# Mutating a minibinder against a fungal thioesterase domain

The target, a thioesterase domain-containing protein from Agaricomycetes: MPTFNTENKKQRQRSDYPFFLSYRTRWSDNDQYAHVNNAVYYHLFDAVVNTYLIERCGLDPTKSEHIGLVVSSFCEFFSPLSFPDVLDLGLRVTKLGKSSVTYEVGVFKARTPDMDSGSEKTDSQSSPALDAPAAVGGYTHVFVDNTSRRSITMGDRMRSGLMRLTQADSGRASKL

The starting binder, 70 residues long: DDDLEEDEQEVEIEVGGHTILLKAEGLVDRRTGRLRAFRIETRDRSGASDAEIFAAQERAHRQFIARYPR

In silico complex, binder last:
């Protein structure tokens, strides 16, 4: 009974994600082995998802703690991260139902340009290690009514904002 | 070239007076014993709030990864 997909998430590219949040790691993100603690990845996912929901989907952070019931979560780890890495957290939606959404977060190590030299051609345009994700993970939300706890259809503003994350349509002609 | 094995654990997390049942599954590199991937499903939420379920997911993850070398 395989529970892991056969898709090779290691091959994700930054261009697969329409929205990014920059995150500077903290000393406390490291465990005692000098790597970002795996549990911190949950907080990274939550940070980029809720940032998007607040900025683009009308979530009011003063009125709700979390949006939706997390029914599952996952992560695949490809390379270690550590303080003081800066991370680029890419967000996309891989499945959008009437009452559910599955987020995928690509965790990429940001380049830390050395600003004290005559700014060499900052990013050698061929830094494949910086273009590959260090991890890909995410979770599935089901929208529920707070009282009955039954699934409900998400609101129009929420759905419209999430549809913008359903891959690769930034700048392309819309199919309205 | 990796030999990968599946591992699983059923987890109970108490939060906010609720007992939340979860199933954690992992893909383990047999050569090193390190965890390469995980998936955690909420099996029974027992009336818990969405915030409590998120906390339970995170705690289940923390317990699960502690089974494997760094």

Where do they meet? The binder's third strand pairs, backbone to backbone, with the target strand running from V71 to F77. Its helix lies across the target helix bearing N38, A39, Y42 and H43, and its tail reaches target Y33. Every structure and effect on binding here is a model's informed guess, and none has been measured.

Each variant is compared with its parent, the best design up to that point.

## F38→W + R70→N

Would this pair strengthen the binder's grip? Yes, predicted binding improves, and the variant becomes the parent.

On the binder's third strand, W38 keeps phenylalanine's contacts with target F74, C75 and F77 and also reaches F45. At the tail, arginine only rests against target Y33, whereas asparagine adds hydrogen bonds to target D31 and the V36 backbone. Either the larger ring or the anchored tail could explain the gain.

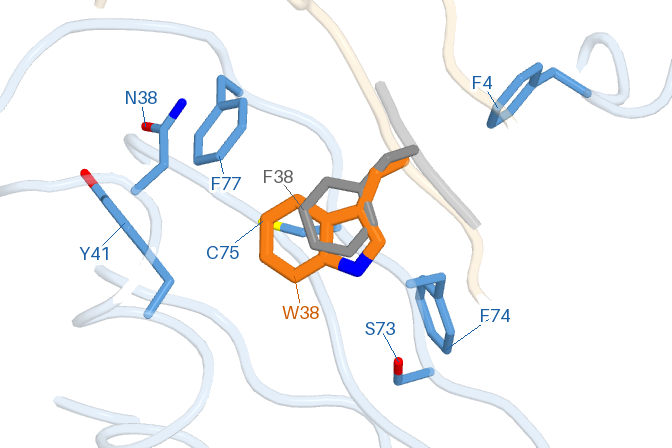
F38→W near target F74, C75 and F77, with the old side chain gray, the new one orange and target residues blue. These views use one predicted model apiece and draw its polar contacts as dashes; only those that persist from model to model count as bonds in the text.

## L27→F + L35→V

Is this variant worse at binding than its parent? Yes, it is predicted to be far worse, and we drop it.

L27, on the binder's second strand, lies against target F4, but phenylalanine finds no lasting contact. Binder loop residue 35 only grazes target F77 either way. Farther off, binder N70 loses its hydrogen bond to target D31. The ring may fit poorly at 27, though we cannot separate its effect from valine's.

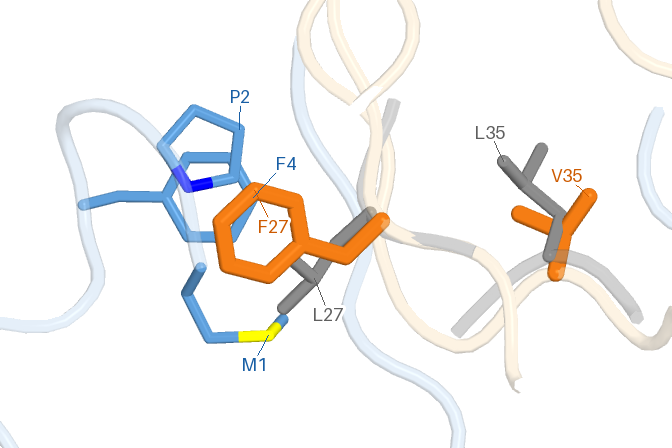
L27→F + L35→V, shown with target M1, P2 and F4.

## W38→Q

What happens to binding with W38→Q? The prediction shows no meaningful shift, so W38 stays.

Glutamine gives up the ring's nonpolar contacts but keeps the backbone pairing with target C75 and adds a hydrogen bond to target Y42. Polar contact may compensate for lost packing. Apparently this binder position does not require an aromatic ring.

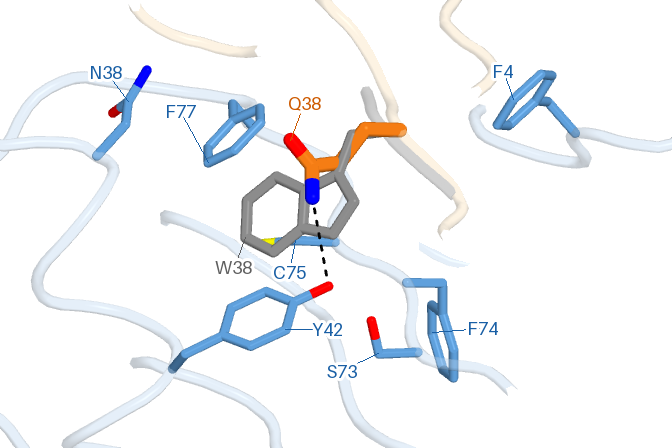
W38→Q among target Y42, F74, C75 and F77.

## R36→L

Should we expect R36→L to raise or lower binding? Lower it, most likely, and by a lot. The parent keeps arginine.

Both residues pair with target F77 through the backbone of the binder's third strand, so the local contact does not explain the drop. Elsewhere, binder W38, E58 and I65 lose touch with target F45, H43 and A39, respectively, which may mean the binder sits differently.

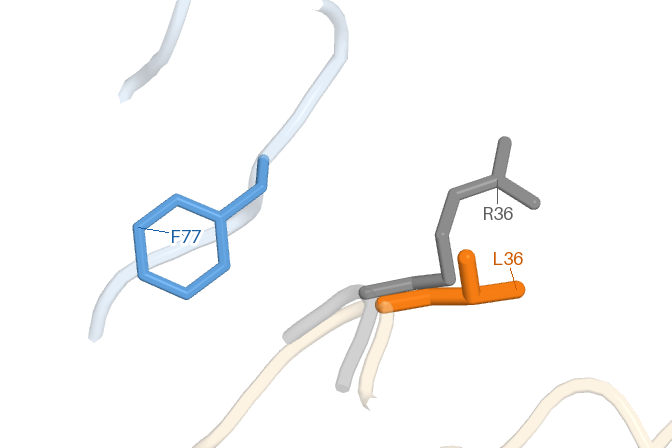
R36→L beside target F77.

## L35→F + R36→K

Gain, loss or no change from this pair? A large predicted loss, and neither mutation is kept.

Binder residue 35 still only brushes target F77, and lysine preserves both the positive charge and the backbone pairing at 36. The cause is not evident there. Farther along the interface, however, binder T42 and Q57 lose their contacts with target V70.

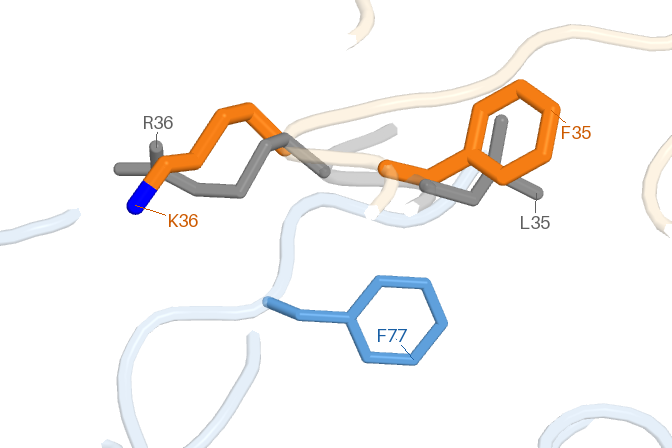
L35→F + R36→K next to target F77.

## H61→I

Is H61→I predicted to strengthen or weaken binding? To strengthen it greatly, making this variant the new parent.

This binder helix position faces target A39 and Y42 before and after. A methyl group and an aromatic ring offer a largely nonpolar surface, which plausibly suits isoleucine better than polar histidine. Nearby, binder R62 now touches target A39, and binder F54 gains a backbone hydrogen bond to target Y42. Binder W38 loses target F45, so that contact seems dispensable.

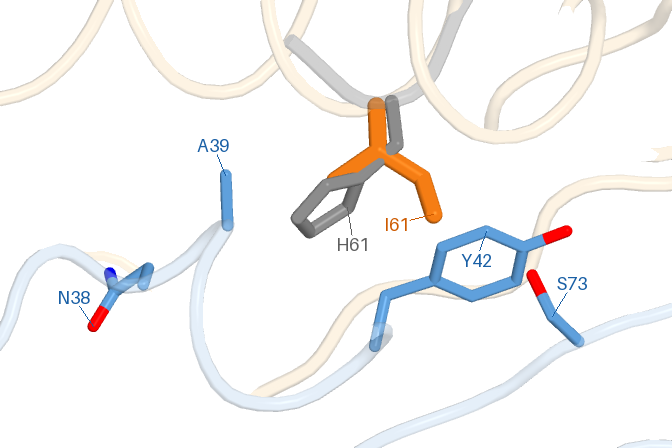
H61→I facing target N38, A39 and Y42.

## R36→L with I61 in place

Would R36→L tighten this parent's grip? No, modelled binding stays roughly where it was, and R36 remains.

The backbone pairing with target F77 persists, and binder D50 gains a hydrogen bond to target H66. Notice that the same mutation is very costly alongside binder H61. Perhaps a better-seated helix makes the strand more forgiving.

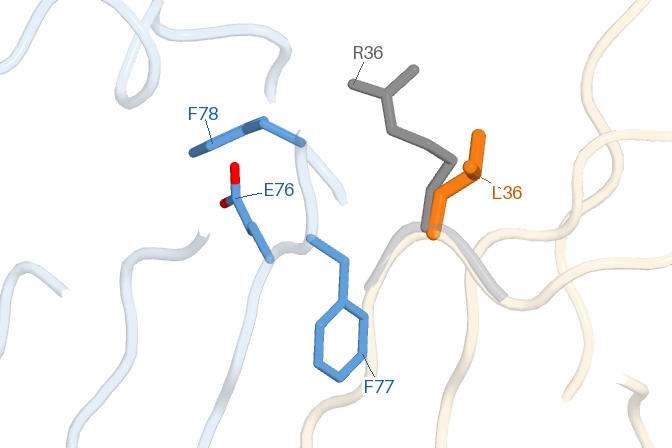
R36→L alongside target E76, F77 and F78.

## A37→G + R45→S

Does this variant bind worse than the parent? No, the two are predicted to be comparable, and the parent stands.

Glycine removes the methyl group that the binder's strand sets against target F4 and E76. In the following loop, serine loses arginine's contact with target L69. These contacts seem to contribute little, unless removing a positive charge near target R149 offsets their loss.

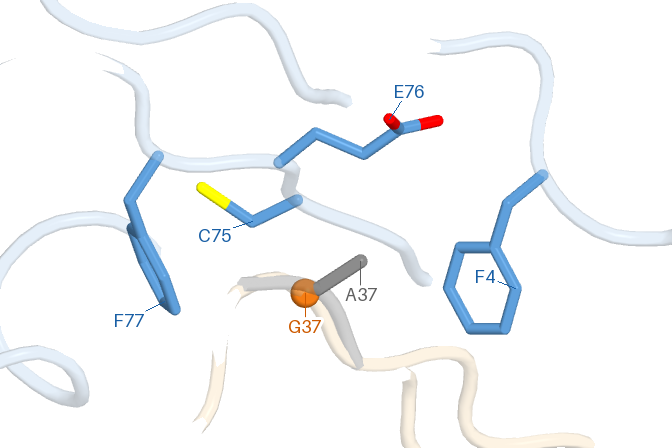
A37→G near target F4, C75, E76 and F77.

## W38→K + N70→S

What is the outcome of these mutations together? A steep reduction in predicted binding, so both are discarded.

Lysine retains target C75 and F77 but loses the ring's contacts with Y42, S73 and F74. Serine still hydrogen-bonds to target D31 but lets go of Y33, H35 and V36. A charge in nonpolar surroundings could be costly, as could a looser tail. Since glutamine is tolerated at binder position 38, losing the ring is probably not the whole explanation.

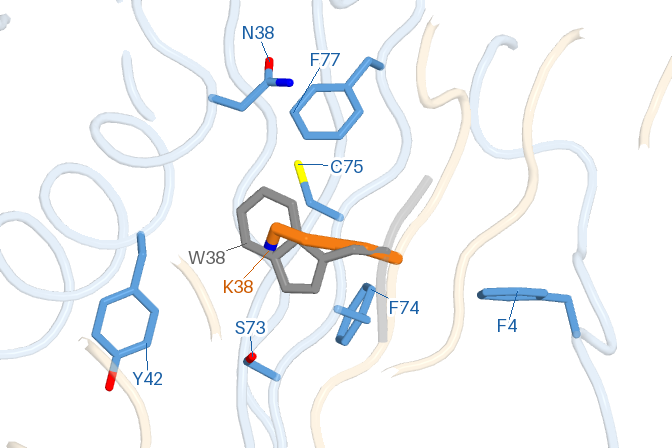
W38→K among target Y42, S73, F74, C75 and F77.

## S49→T

Would S49→T be expected to raise or lower binding? Most likely neither, and we keep serine.

This binder loop residue sits at the rim, skimming target L69 and R149. Threonine skims only L69, so its extra methyl group seems to find little to engage.

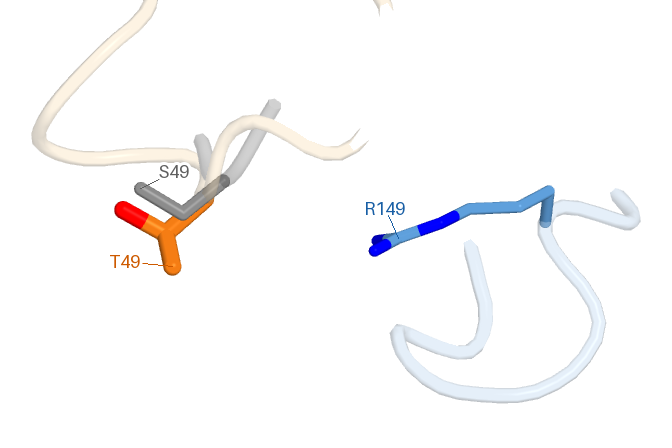
S49→T near target R149.

## P69→L

Gain, loss or no change from P69→L? No change in computed binding, so proline stays.

Either side chain in the binder's tail offers a nonpolar surface to target Y33, which suggests that proline's rigidity is not essential. New contacts from binder D50 to target G68 and from binder F54 to target H66 bring no clear benefit.

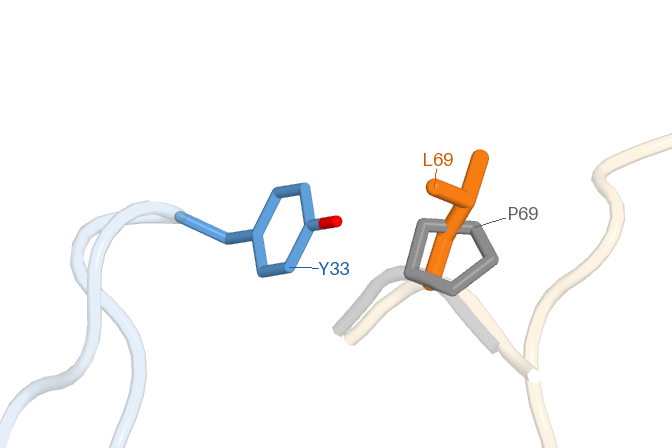
P69→L beside target Y33.

## E25→V

Is E25→V predicted to strengthen or weaken binding? Neither, and the parent is unchanged.

From the binder's second strand, both residues touch target T3 and F4. Valine presumably supplies what glutamate's hydrocarbon stem does, with the charge adding little.

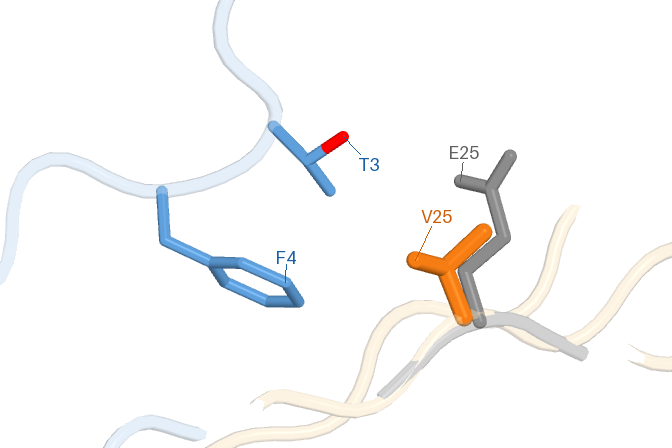
E25→V against target T3 and F4.

## W38→F + F54→Y

Would these aromatic swaps give a firmer hold? No, predicted binding is about the same, and neither is carried forward.

The smaller ring at binder position 38 keeps target F74, C75 and F77 but loses Y42 and S73. On the binder's helix, tyrosine adds hydrogen bonds to target H43 and D46. The changes might cancel, or both might be minor, since a hydroxyl must give up bonds to water to make new ones.

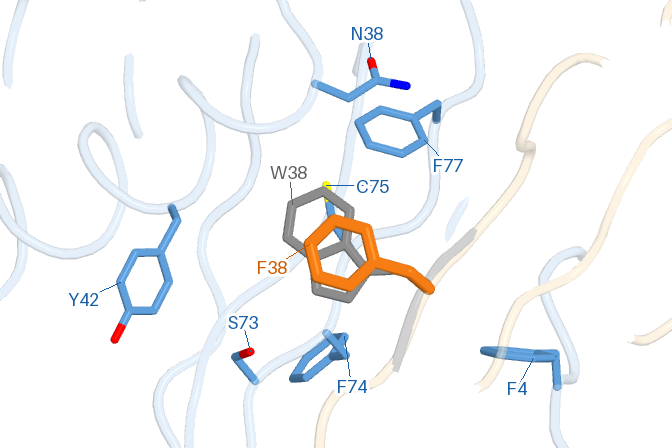
W38→F with target Y42, S73, F74, C75 and F77.

## A37→H + I65→P

Is this variant a poorer binder than the parent? No, they are comparable in the prediction, and we stay with the parent.

On the binder's strand, histidine loses alanine's snug contact with target F4 and E76. Late in the binder's helix, proline gives up target A39 and only grazes N38. New contacts may compensate, including binder L35 against target F77 and a backbone hydrogen bond between binder Y68 and target N38.

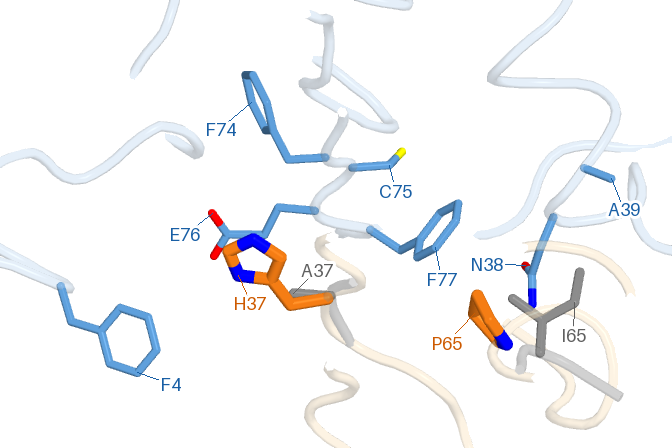
A37→H + I65→P, shown with target F4, N38, A39 and E76.

## L35→F

What does L35→F do on its own? It makes no meaningful difference to modelled binding, and leucine is retained.

Both residues in this binder loop make only glancing contact with target N38 and F77, so the added bulk seems unused. We cannot now blame R36→K for the earlier pair's loss, because the parent has changed since.

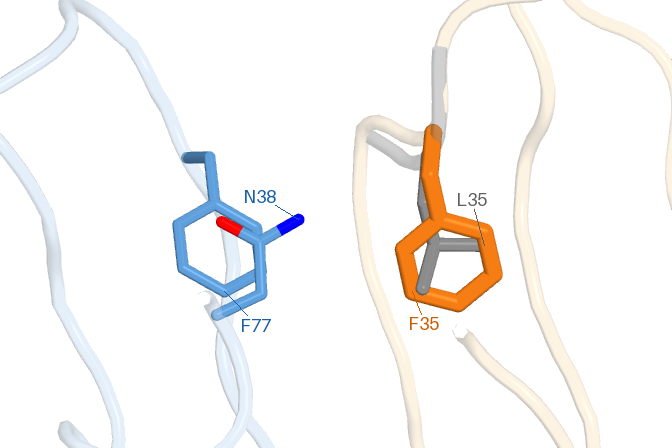
L35→F near target N38 and F77.

## R45→E

Should this charge reversal raise or lower predicted binding? It most likely does neither, and R45 stays.

Both side chains lean on target L69 from the binder's loop, and binder D50 gains a hydrogen bond to the target's G68 backbone. A negative charge might seem attractive near target R149, but no salt bridge appears.

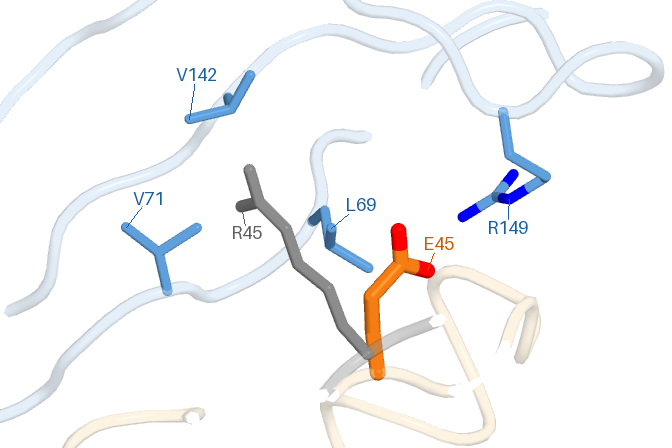
R45→E among target L69, V71, V142 and R149.

## I40→L + I61→V

Gain, loss or no change from these mutations? A predicted loss, so both isoleucines remain.

Leucine preserves the strand's backbone pairing with target S73, although nearby binder T42 loses its hydrogen bond to target V70 and its packing against V71. Valine keeps target Y42 but no longer reaches A39. It may underfill that space, though leucine's different branching could also be responsible.

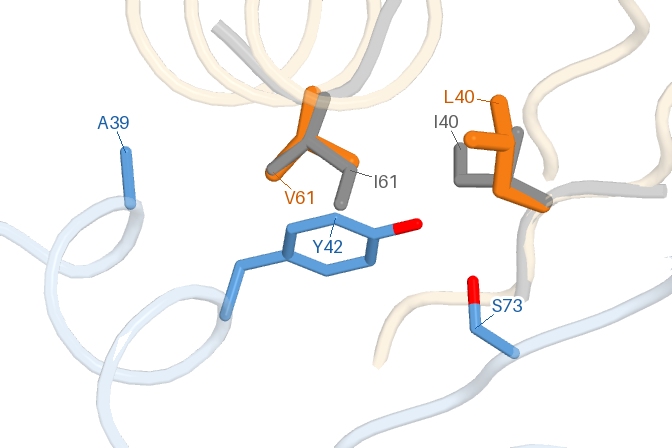
I40→L + I61→V opposite target A39, Y42 and S73.

## I53→M + I65→V

Is this pair of helix mutations predicted to strengthen or weaken binding? To strengthen it, and both are carried forward.

Methionine keeps target L69 while giving up V70, and valine touches target N38 and A39 just as isoleucine does. The new contacts lie elsewhere, as binder D50 and T42 hydrogen-bond to the backbones of target G68 and V71, respectively. A flexible methionine or a smaller valine may let the binder settle, but neither is tested alone.

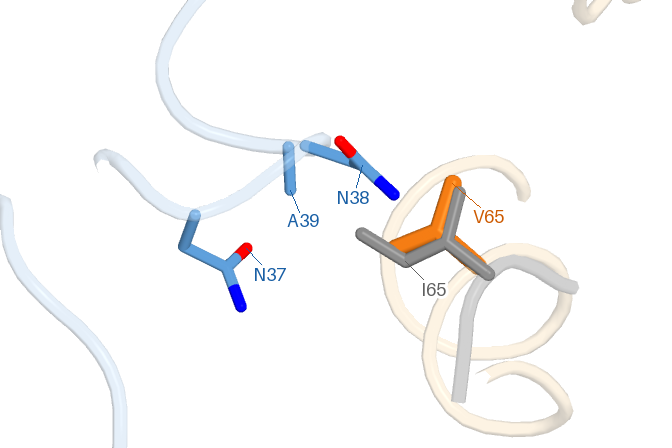
I65→V beside target N37, N38 and A39.

## What does this target want?

The best design overall carries F38→W + I53→M + H61→I + I65→V + R70→N. It is predicted to bind far better than the start, with a confidently modelled interface.

Its sequence: DDDLEEDEQEVEIEVGGHTILLKAEGLVDRRTGRLRAWRIETRDRSGASDAEMFAAQERAIRQFVARYPN

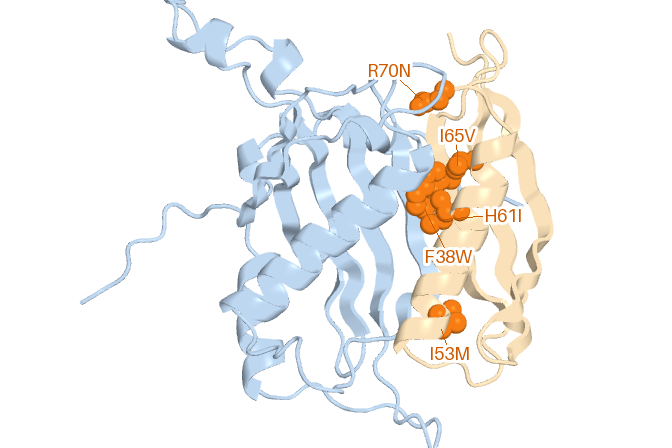
The whole final complex, with the target pale blue, the binder pale orange and side chains that differ from the start as orange spheres.

The predictions favor a binder that extends the target's sheet and covers the neighboring helix. Binder residues 36, 38, 40 and 42 supply the backbone pairing with target F77, C75, S73 and V71, while binder F54, Q57 and E58 gather around target Y42.

The clearest side-chain preference is at binder position 61, where nonpolar isoleucine spans target A39 and Y42. The predictions also favor binder W38 with a hydrogen-bonding N70, and nonpolar M53 with V65, though these gains are established only as pairs. Position 38 also accepts neutral glutamine or, alongside Y54, phenylalanine.

What do they advise against in the binder? Avoid W38→K + N70→S, L27→F + L35→V and I40→L + I61→V, and be wary of changing R36 while histidine occupies 61. With I61 in place, the substitutions tried at binder positions 25, 35, 37, 45, 49 and 69 leave predicted binding about the same.